Student: How does a small protein grip a site made mostly of loops, where acidic and basic side chains crowd together among exposed backbone and a few rings? The target is a NUDIX hydrolase from Bacteroidota, and the design is a 65-residue minibinder.

Target: MSFTYEYPRPSVTADIIVFSKVRQPYQILLIKRGHEPYKDKWALPGGFIEPDEELETAALRELKEETGLTKIQLRQFKTYGKVGRDPRGRTISVIFYGFINAENDKILAGSDAADAVWFNINEIPPLAFDHSDIISDALKVLI

Starting binder: ELRESDLTPEEREFYQSAQQQIAPQAAPGFYGLNSPYFLEILEDKRKNPNLTVDSPEFYKIIYRR

Backbone model:
Amino acid sequence: MSFTYEYPRPSVTADIIVFSKVRQPYQILLIKRGHEPYKDKWALPGGFIEPDEELETAALRELKEETGLTKIQLRQFKTYGKVGRDPRGRTISVIFYGFINAENDKILAGSDAADAVWFNINEIPPLAFDHSDIISDALKVLI
Amino acid sequence: ELRESDLTPEEREFYQSAQQQIAPQAAPGFYGLNSPYFLEILEDKRKNPNLTVDSPEFYKIIYRR
Repeated sequence: MSFTYEYPRPSVTADIIVFSKVRQPYQILLIKRGHEPYKDKWALPGGFIEPDEELETAALRELKEETGLTKIQLRQFKTYGKVGRDPRGRTISVIFYGFINAENDKILAGSDAADAVWFNINEIPPLAFDHSDIISDALKVLI
Repeated sequence: ELRESDLTPEEREFYQSAQQQIAPQAAPGFYGLNSPYFLEILEDKRKNPNLTVDSPEFYKIIYRR
């Protein structure tokens, strides 16, 4: 079903920082993008909310779809809405985070991601969108 | 380099609809004929000739990861 509005509406994503504290340095979970924009770049797992979907529900759904991870409690961290952060159109990201204590032996890539991989927080690769700034902010506050 | 004249009439209508309905909210040129992003979408249109910018599937395509 398509929607028409008198005024433009931003799209909203729920994106997730998953921290692993199993070893030092801590790790975060990233996915490799399979499509433009930023094809083949790493990004936080996440995606667009669906029309009747609560934010936390969307975060959990996207995390499961892209990484296979399901047994995690998420909390909201911060909202990022800088104009132009997404070249596709006006997009606001609600950032969630959570912690796991087990090494991740069974992460499944989702349909729109190339890989899901753990990265040491001191070796974060170049990221899509503004995700490097988001992770930098989160590390300052949550670690 | 892809030109508008290289498109079928149906593909041209699809392109023009994207320019009118979607491109104003996007980075300049992001839905242009030689944008890597738009070329991916055009291939999806070619694989599914019934796809339009009003299709529910279109939203999923433009915002896929």

Tutor: It has to reconcile charge, hydrogen bonding and shape in a small space. Every structure and effect on binding here is a computed prediction, with nothing measured. Initially, the binder's loop at positions 26 to 31 lies against target P87 and R88, its second helix covers target H35 to P37, and its C-terminal end reaches toward target F48 and E66. Each variant is compared with the parent sequence, meaning the best design so far.

Student: What happens with A to M at position 27 and R to L at position 65?

Tutor: The variant is a poorer predicted binder. In the parent, A27 rests on target P87, and the terminal R65 forms salt bridges with target D15 and E66. Leucine cannot pair with those acids, which may matter, but the variant has no reliable placement to inspect.

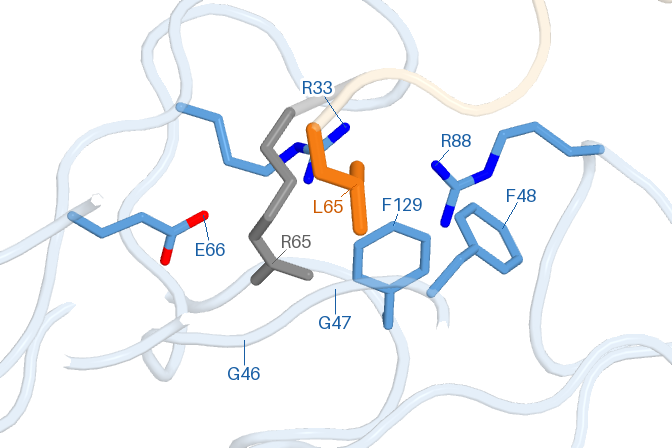
R to L at position 65 near target R33, G46 and E66, with the old side chain gray, the new one orange and target residues blue. These views use one predicted model apiece and draw its polar contacts as dashes; the text follows the consensus of the predictions, so the two can differ.

Student: And A to D at position 26 with R to E at position 65?

Tutor: This too is a poorer predicted binder, with an uncertain pose. Binder A26 originally touches target R88. Glutamate at 65 would face target D15 and E66, so repulsion is plausible, though the two changes cannot be separated.

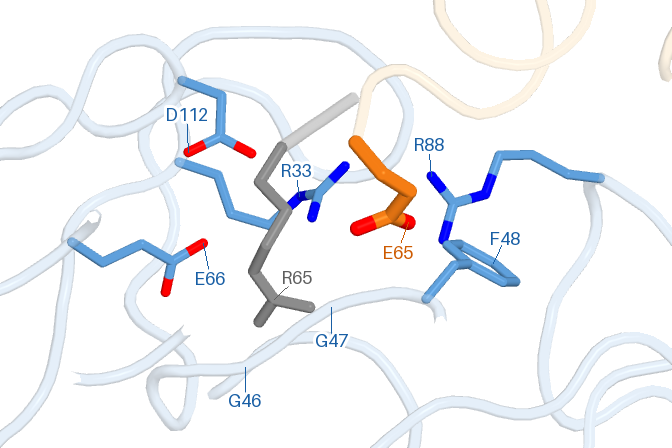
R to E at position 65, overlaid on the parent pose near target R33 and E66.

Student: How about F to E at position 30, Y to I at position 37 and D to P at position 54?

Tutor: Together they give a poorer predicted binder that finds no clear position. The parent's F30 and Y37 both lie against target P37 and R88, while its D54 only grazes target S2. Removing both rings probably costs nonpolar contact.

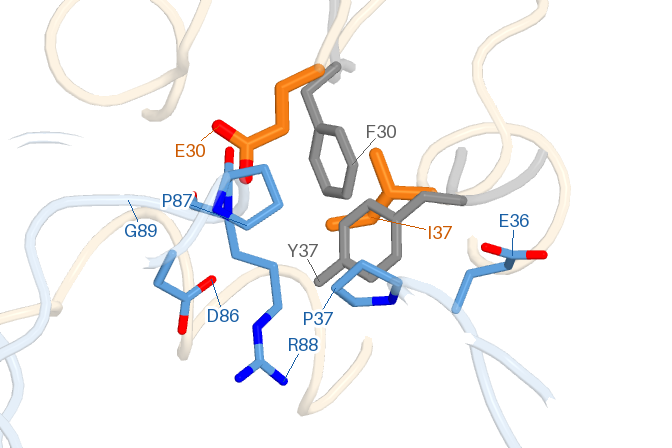
F to E at position 30 and Y to I at position 37, overlaid on the parent pose near target E36, P37 and R88.

Student: What of F to L at position 30 and R to S at position 65?

Tutor: That is a far better predicted binder, and it becomes the parent sequence. Binder L30 keeps contact with target P87 and R88 but gives up P37. Binder S65 retains the backbone hydrogen bonds to target G34 and H35, and trades the salt bridges for a hydrogen bond to E66. A small polar residue may suit this spot because it engages the acid without putting positive charge beside target R33. Either change could account for the gain.

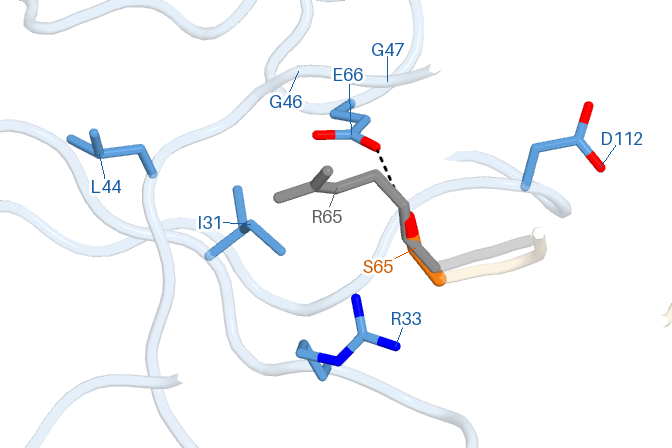
R to S at position 65 among target R33, G46 and E66.

Student: Suppose we take Y to R at position 59, I to R at position 62 and Y to E at position 63.

Tutor: The result is a far poorer predicted binder, without a dependable pose. In the parent, Y63 lies on target F48 and R88, and Y59 and I62 brush those residues respectively. Three new charges on the third helix may be disruptive, but that is a guess.

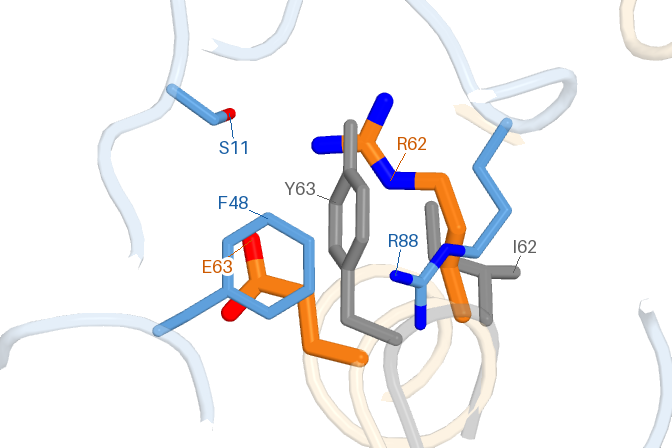
Y to E at position 63 and I to R at position 62, beside target S11, F48 and R88.

Student: What about G to A at position 32, Y to R at position 59 and Y to E at position 63?

Tutor: This one is a better predicted binder, so all three are carried forward. Binder E63 still touches target F48, though no longer R88, and the backbone of binder I62 gains a hydrogen bond to R88. Neither A32 nor R59 holds a lasting contact. R59 and E63 are evidently tolerated, so the contrast with the previous variant lies in keeping I62, adding A32, or both. Alanine might stiffen its loop.

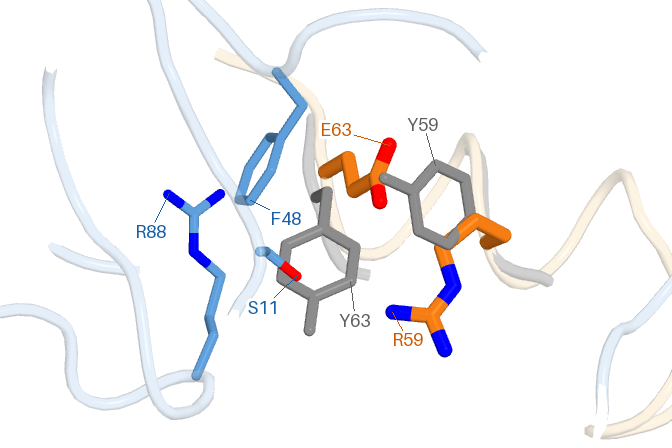
Y to E at position 63 and Y to R at position 59, beside target S11, F48 and R88.

Student: How do D to T at position 54 and R to Y at position 64 fare?

Tutor: They yield a much poorer predicted binder, whose placement is unresolved. The parent's R64 lies against target H35 and hydrogen-bonds to it, while its backbone bonds to R88. Since D54 is peripheral, I suspect the loss of that long, flexible donor.

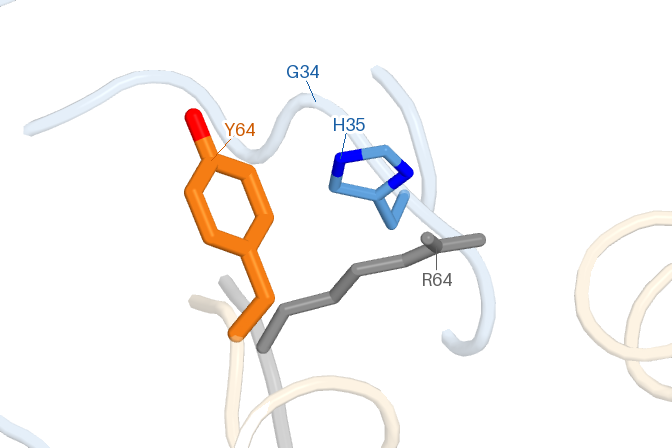
R to Y at position 64 next to target G34 and H35.

Student: And L to M at position 30, E to A at position 40 and E to D at position 63?

Tutor: A far poorer predicted binder emerges, with no trustworthy pose. Alanine cannot make the hydrogen bonds from binder E40 to target H35 and the backbone of E36. Aspartate may fall short of target F48, and methionine may fit P87 differently from leucine.

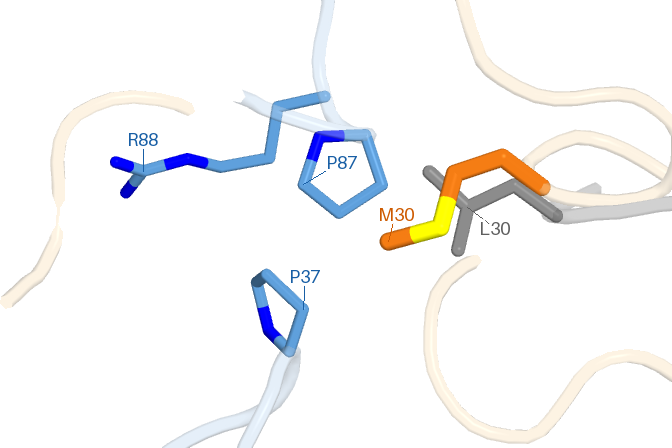
L to M at position 30 near target P37, P87 and R88.

Student: What comes of Y to W at position 37 and D to S at position 54?

Tutor: It is a much poorer predicted binder. Binder W37 keeps tyrosine's contacts with target E36 and R88 but loses P37, while S54 still just skims target S2. Binder A26 also leaves target R88, and binder S65 loses its backbone bond to H35. The larger ring may nudge the whole interface.

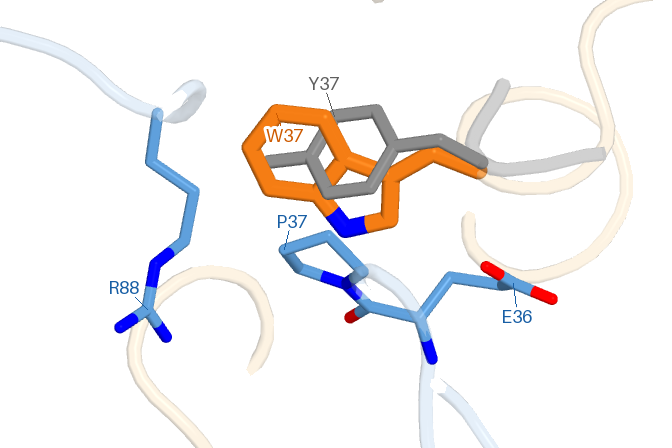
Y to W at position 37 against target E36, P37 and R88.

Student: Consider L to V at position 30 and K to L at position 60.

Tutor: That variant is a far poorer predicted binder and lacks a settled pose. The parent's K60 has no persistent target contact, whereas L30 rests on target P87 and R88. Valine may be too short to reach them.

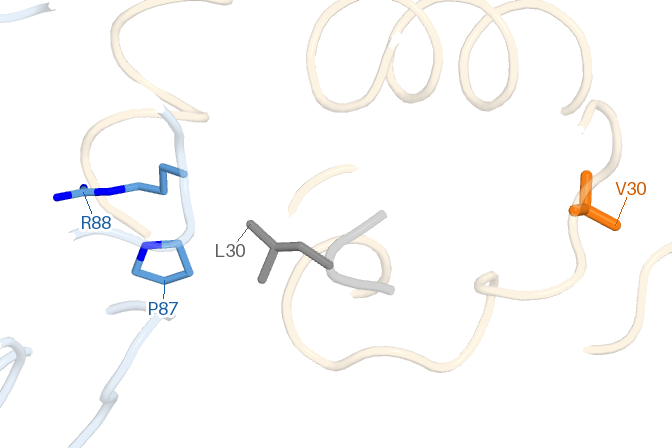
L to V at position 30, overlaid on the parent pose near target P87 and R88.

Student: What about K to M at position 60 and I to V at position 62?

Tutor: The pair makes a far poorer predicted binder. Yet M60, like the lysine, makes no regular contact, and V62 preserves the backbone bond to target R88. Only binder A26's touch on R88 disappears, so the contacts hardly explain a drop this large.

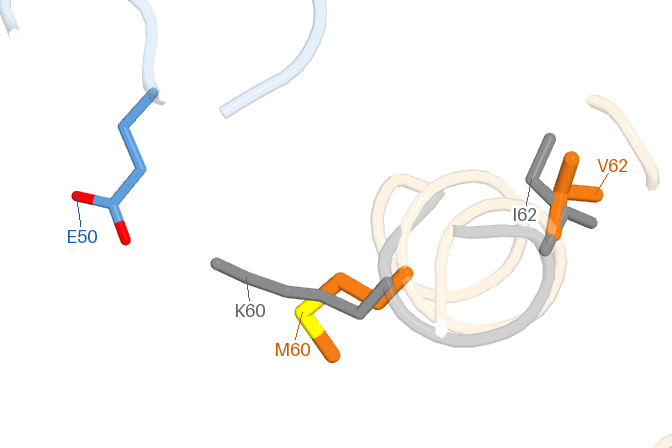
I to V at position 62 and K to M at position 60, with target E50.

Student: And K to N at position 60, E to L at position 63 and R to L at position 64?

Tutor: Here is a much poorer predicted binder, which cannot be placed with confidence. Leucine at 63 might still cover target F48, but at 64 it cannot replace arginine's side-chain hydrogen bond to target H35. Losing three charges could also unsettle the binder itself.

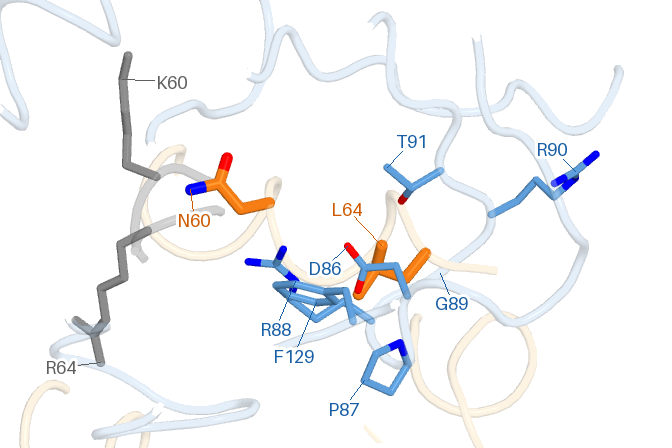
R to L at position 64 and K to N at position 60, overlaid on the parent pose near target P87, R88 and R90.

Student: How about P to L at position 36, P to G at position 56 and I to A at position 62?

Tutor: The combination is a far poorer predicted binder, its orientation unclear. In the parent, P36 touches target E36, P56 touches target M1, and I62 bonds to R88 through its backbone. Prolines restrain the chain, so replacing both may loosen the helices that present these contacts.

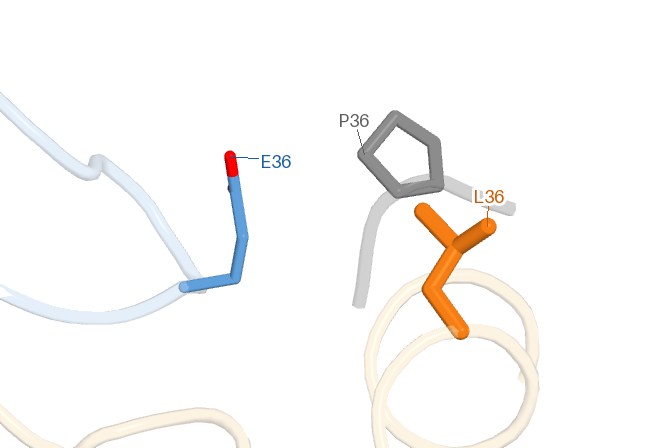
P to L at position 36, overlaid on the parent pose beside target E36.

Student: What do Y to R at position 37 and E to K at position 40 do?

Tutor: They produce a much poorer predicted binder with no firm pose. Positive charge might seem to suit target E36, but binder R37 would also approach target R88, without tyrosine's ring to cover P37. Lysine, meanwhile, cannot accept hydrogen bonds as binder E40 can.

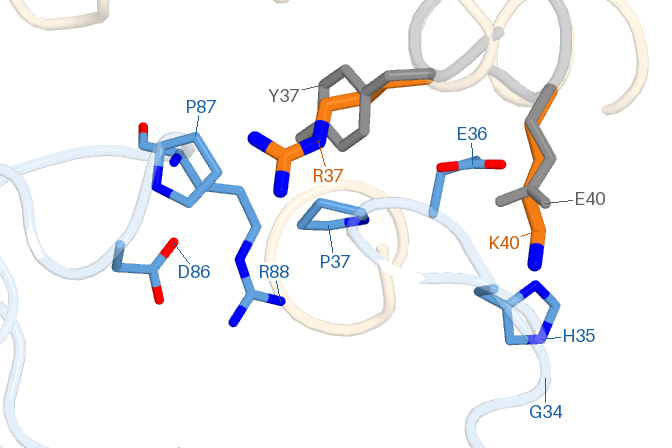
E to K at position 40 and Y to R at position 37, overlaid on the parent pose near target H35, E36, P37 and R88.

Student: And Y to D at position 37 with P to A at position 56?

Tutor: Again we get a far poorer predicted binder and a doubtful placement. Aspartate would put a short acid near target E36 where a ring lay, and the proline touching target M1 is gone. With isoleucine, tryptophan and arginine also appearing at 37 in poorer variants, tyrosine's shape seems to matter, although it is never changed alone.

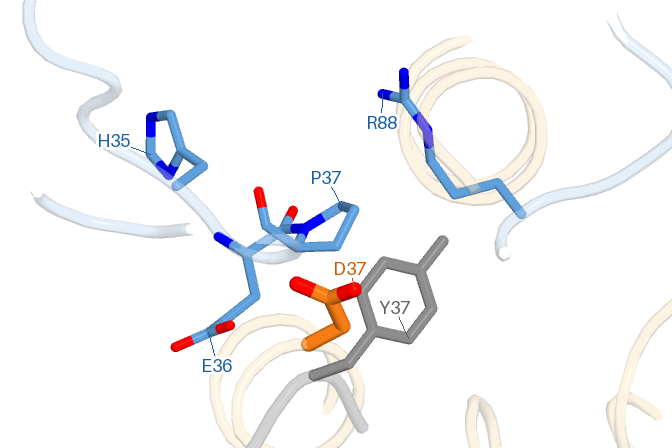
Y to D at position 37, overlaid on the parent pose near target E36, P37 and R88.

Student: What happens with A to M at position 26 and R to P at position 64?

Tutor: This is a far poorer predicted binder. The pose shifts: M26 only grazes target R88, and P64 makes backbone bonds to target R33 and R88 but loses arginine's hold on H35. Binder A27 and L30 both leave target P87. New contacts, from binder A27 to R88, I61 to H35 and E63 to F48, apparently fail to compensate.

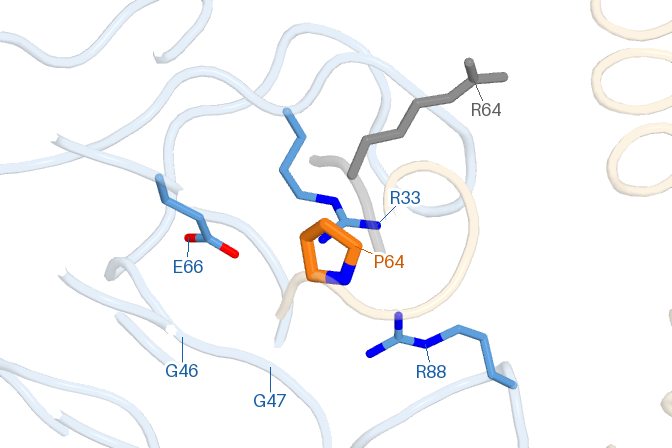
R to P at position 64, with the parent overlaid on the variant's pose near target R33, E66 and R88.

Student: What about A to Q at position 27, D to E at position 44 and I to R at position 62?

Tutor: These give a better predicted binder and are kept. Binder Q27 preserves the backbone bond and contact with target P87, R62 keeps the backbone bond to R88, and E44 makes no lasting contact. The gains appear elsewhere: binder R59 and K60 form salt bridges with target E50, and R64 adds a backbone bond to target R33. Perhaps the third helix settles differently. Arginine at 62 featured in a poorer variant earlier, so its effect seems to depend on the surrounding sequence.

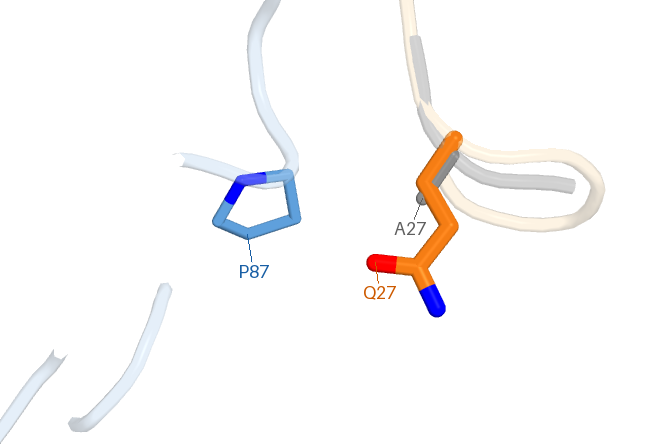
A to Q at position 27 beside target P87.

Student: Which design is best overall?

Tutor: That last variant, a far better predicted binder than the start, with a confidently modelled interface.

Final binder: ELRESDLTPEEREFYQSAQQQIAPQAQPGLYALNSPYFLEILEEKRKNPNLTVDSPEFRKIRERS

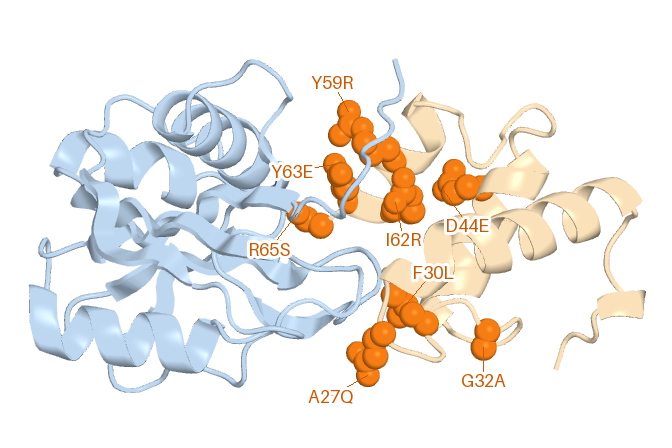
The whole final complex, with the target pale blue, the binder pale orange and side chains that differ from the start as orange spheres.

Student: So what does this target want from a binder?

Tutor: Because the changes come in groups, each preference is an inference. Against target P87 and R88, the predictions favor a small alanine at binder position 26, a backbone hydrogen bond from 27 and leucine at 30. Over target H35 to P37, they favor proline at 36, tyrosine at 37 and a hydrogen-bonding glutamate at 40. Basic residues at 59 and 60 can pair with target E50, the backbone at 62 engages R88, and glutamate suffices at 63 against F48. At the tail, they favor arginine at 64 for target H35 and a small, polar serine at 65 for E66.

They argue against replacing Y37 or R64, putting valine, methionine or glutamate at 30, removing the charges at 40 and 60 or the prolines at 36 and 56, and ending the chain with leucine or glutamate.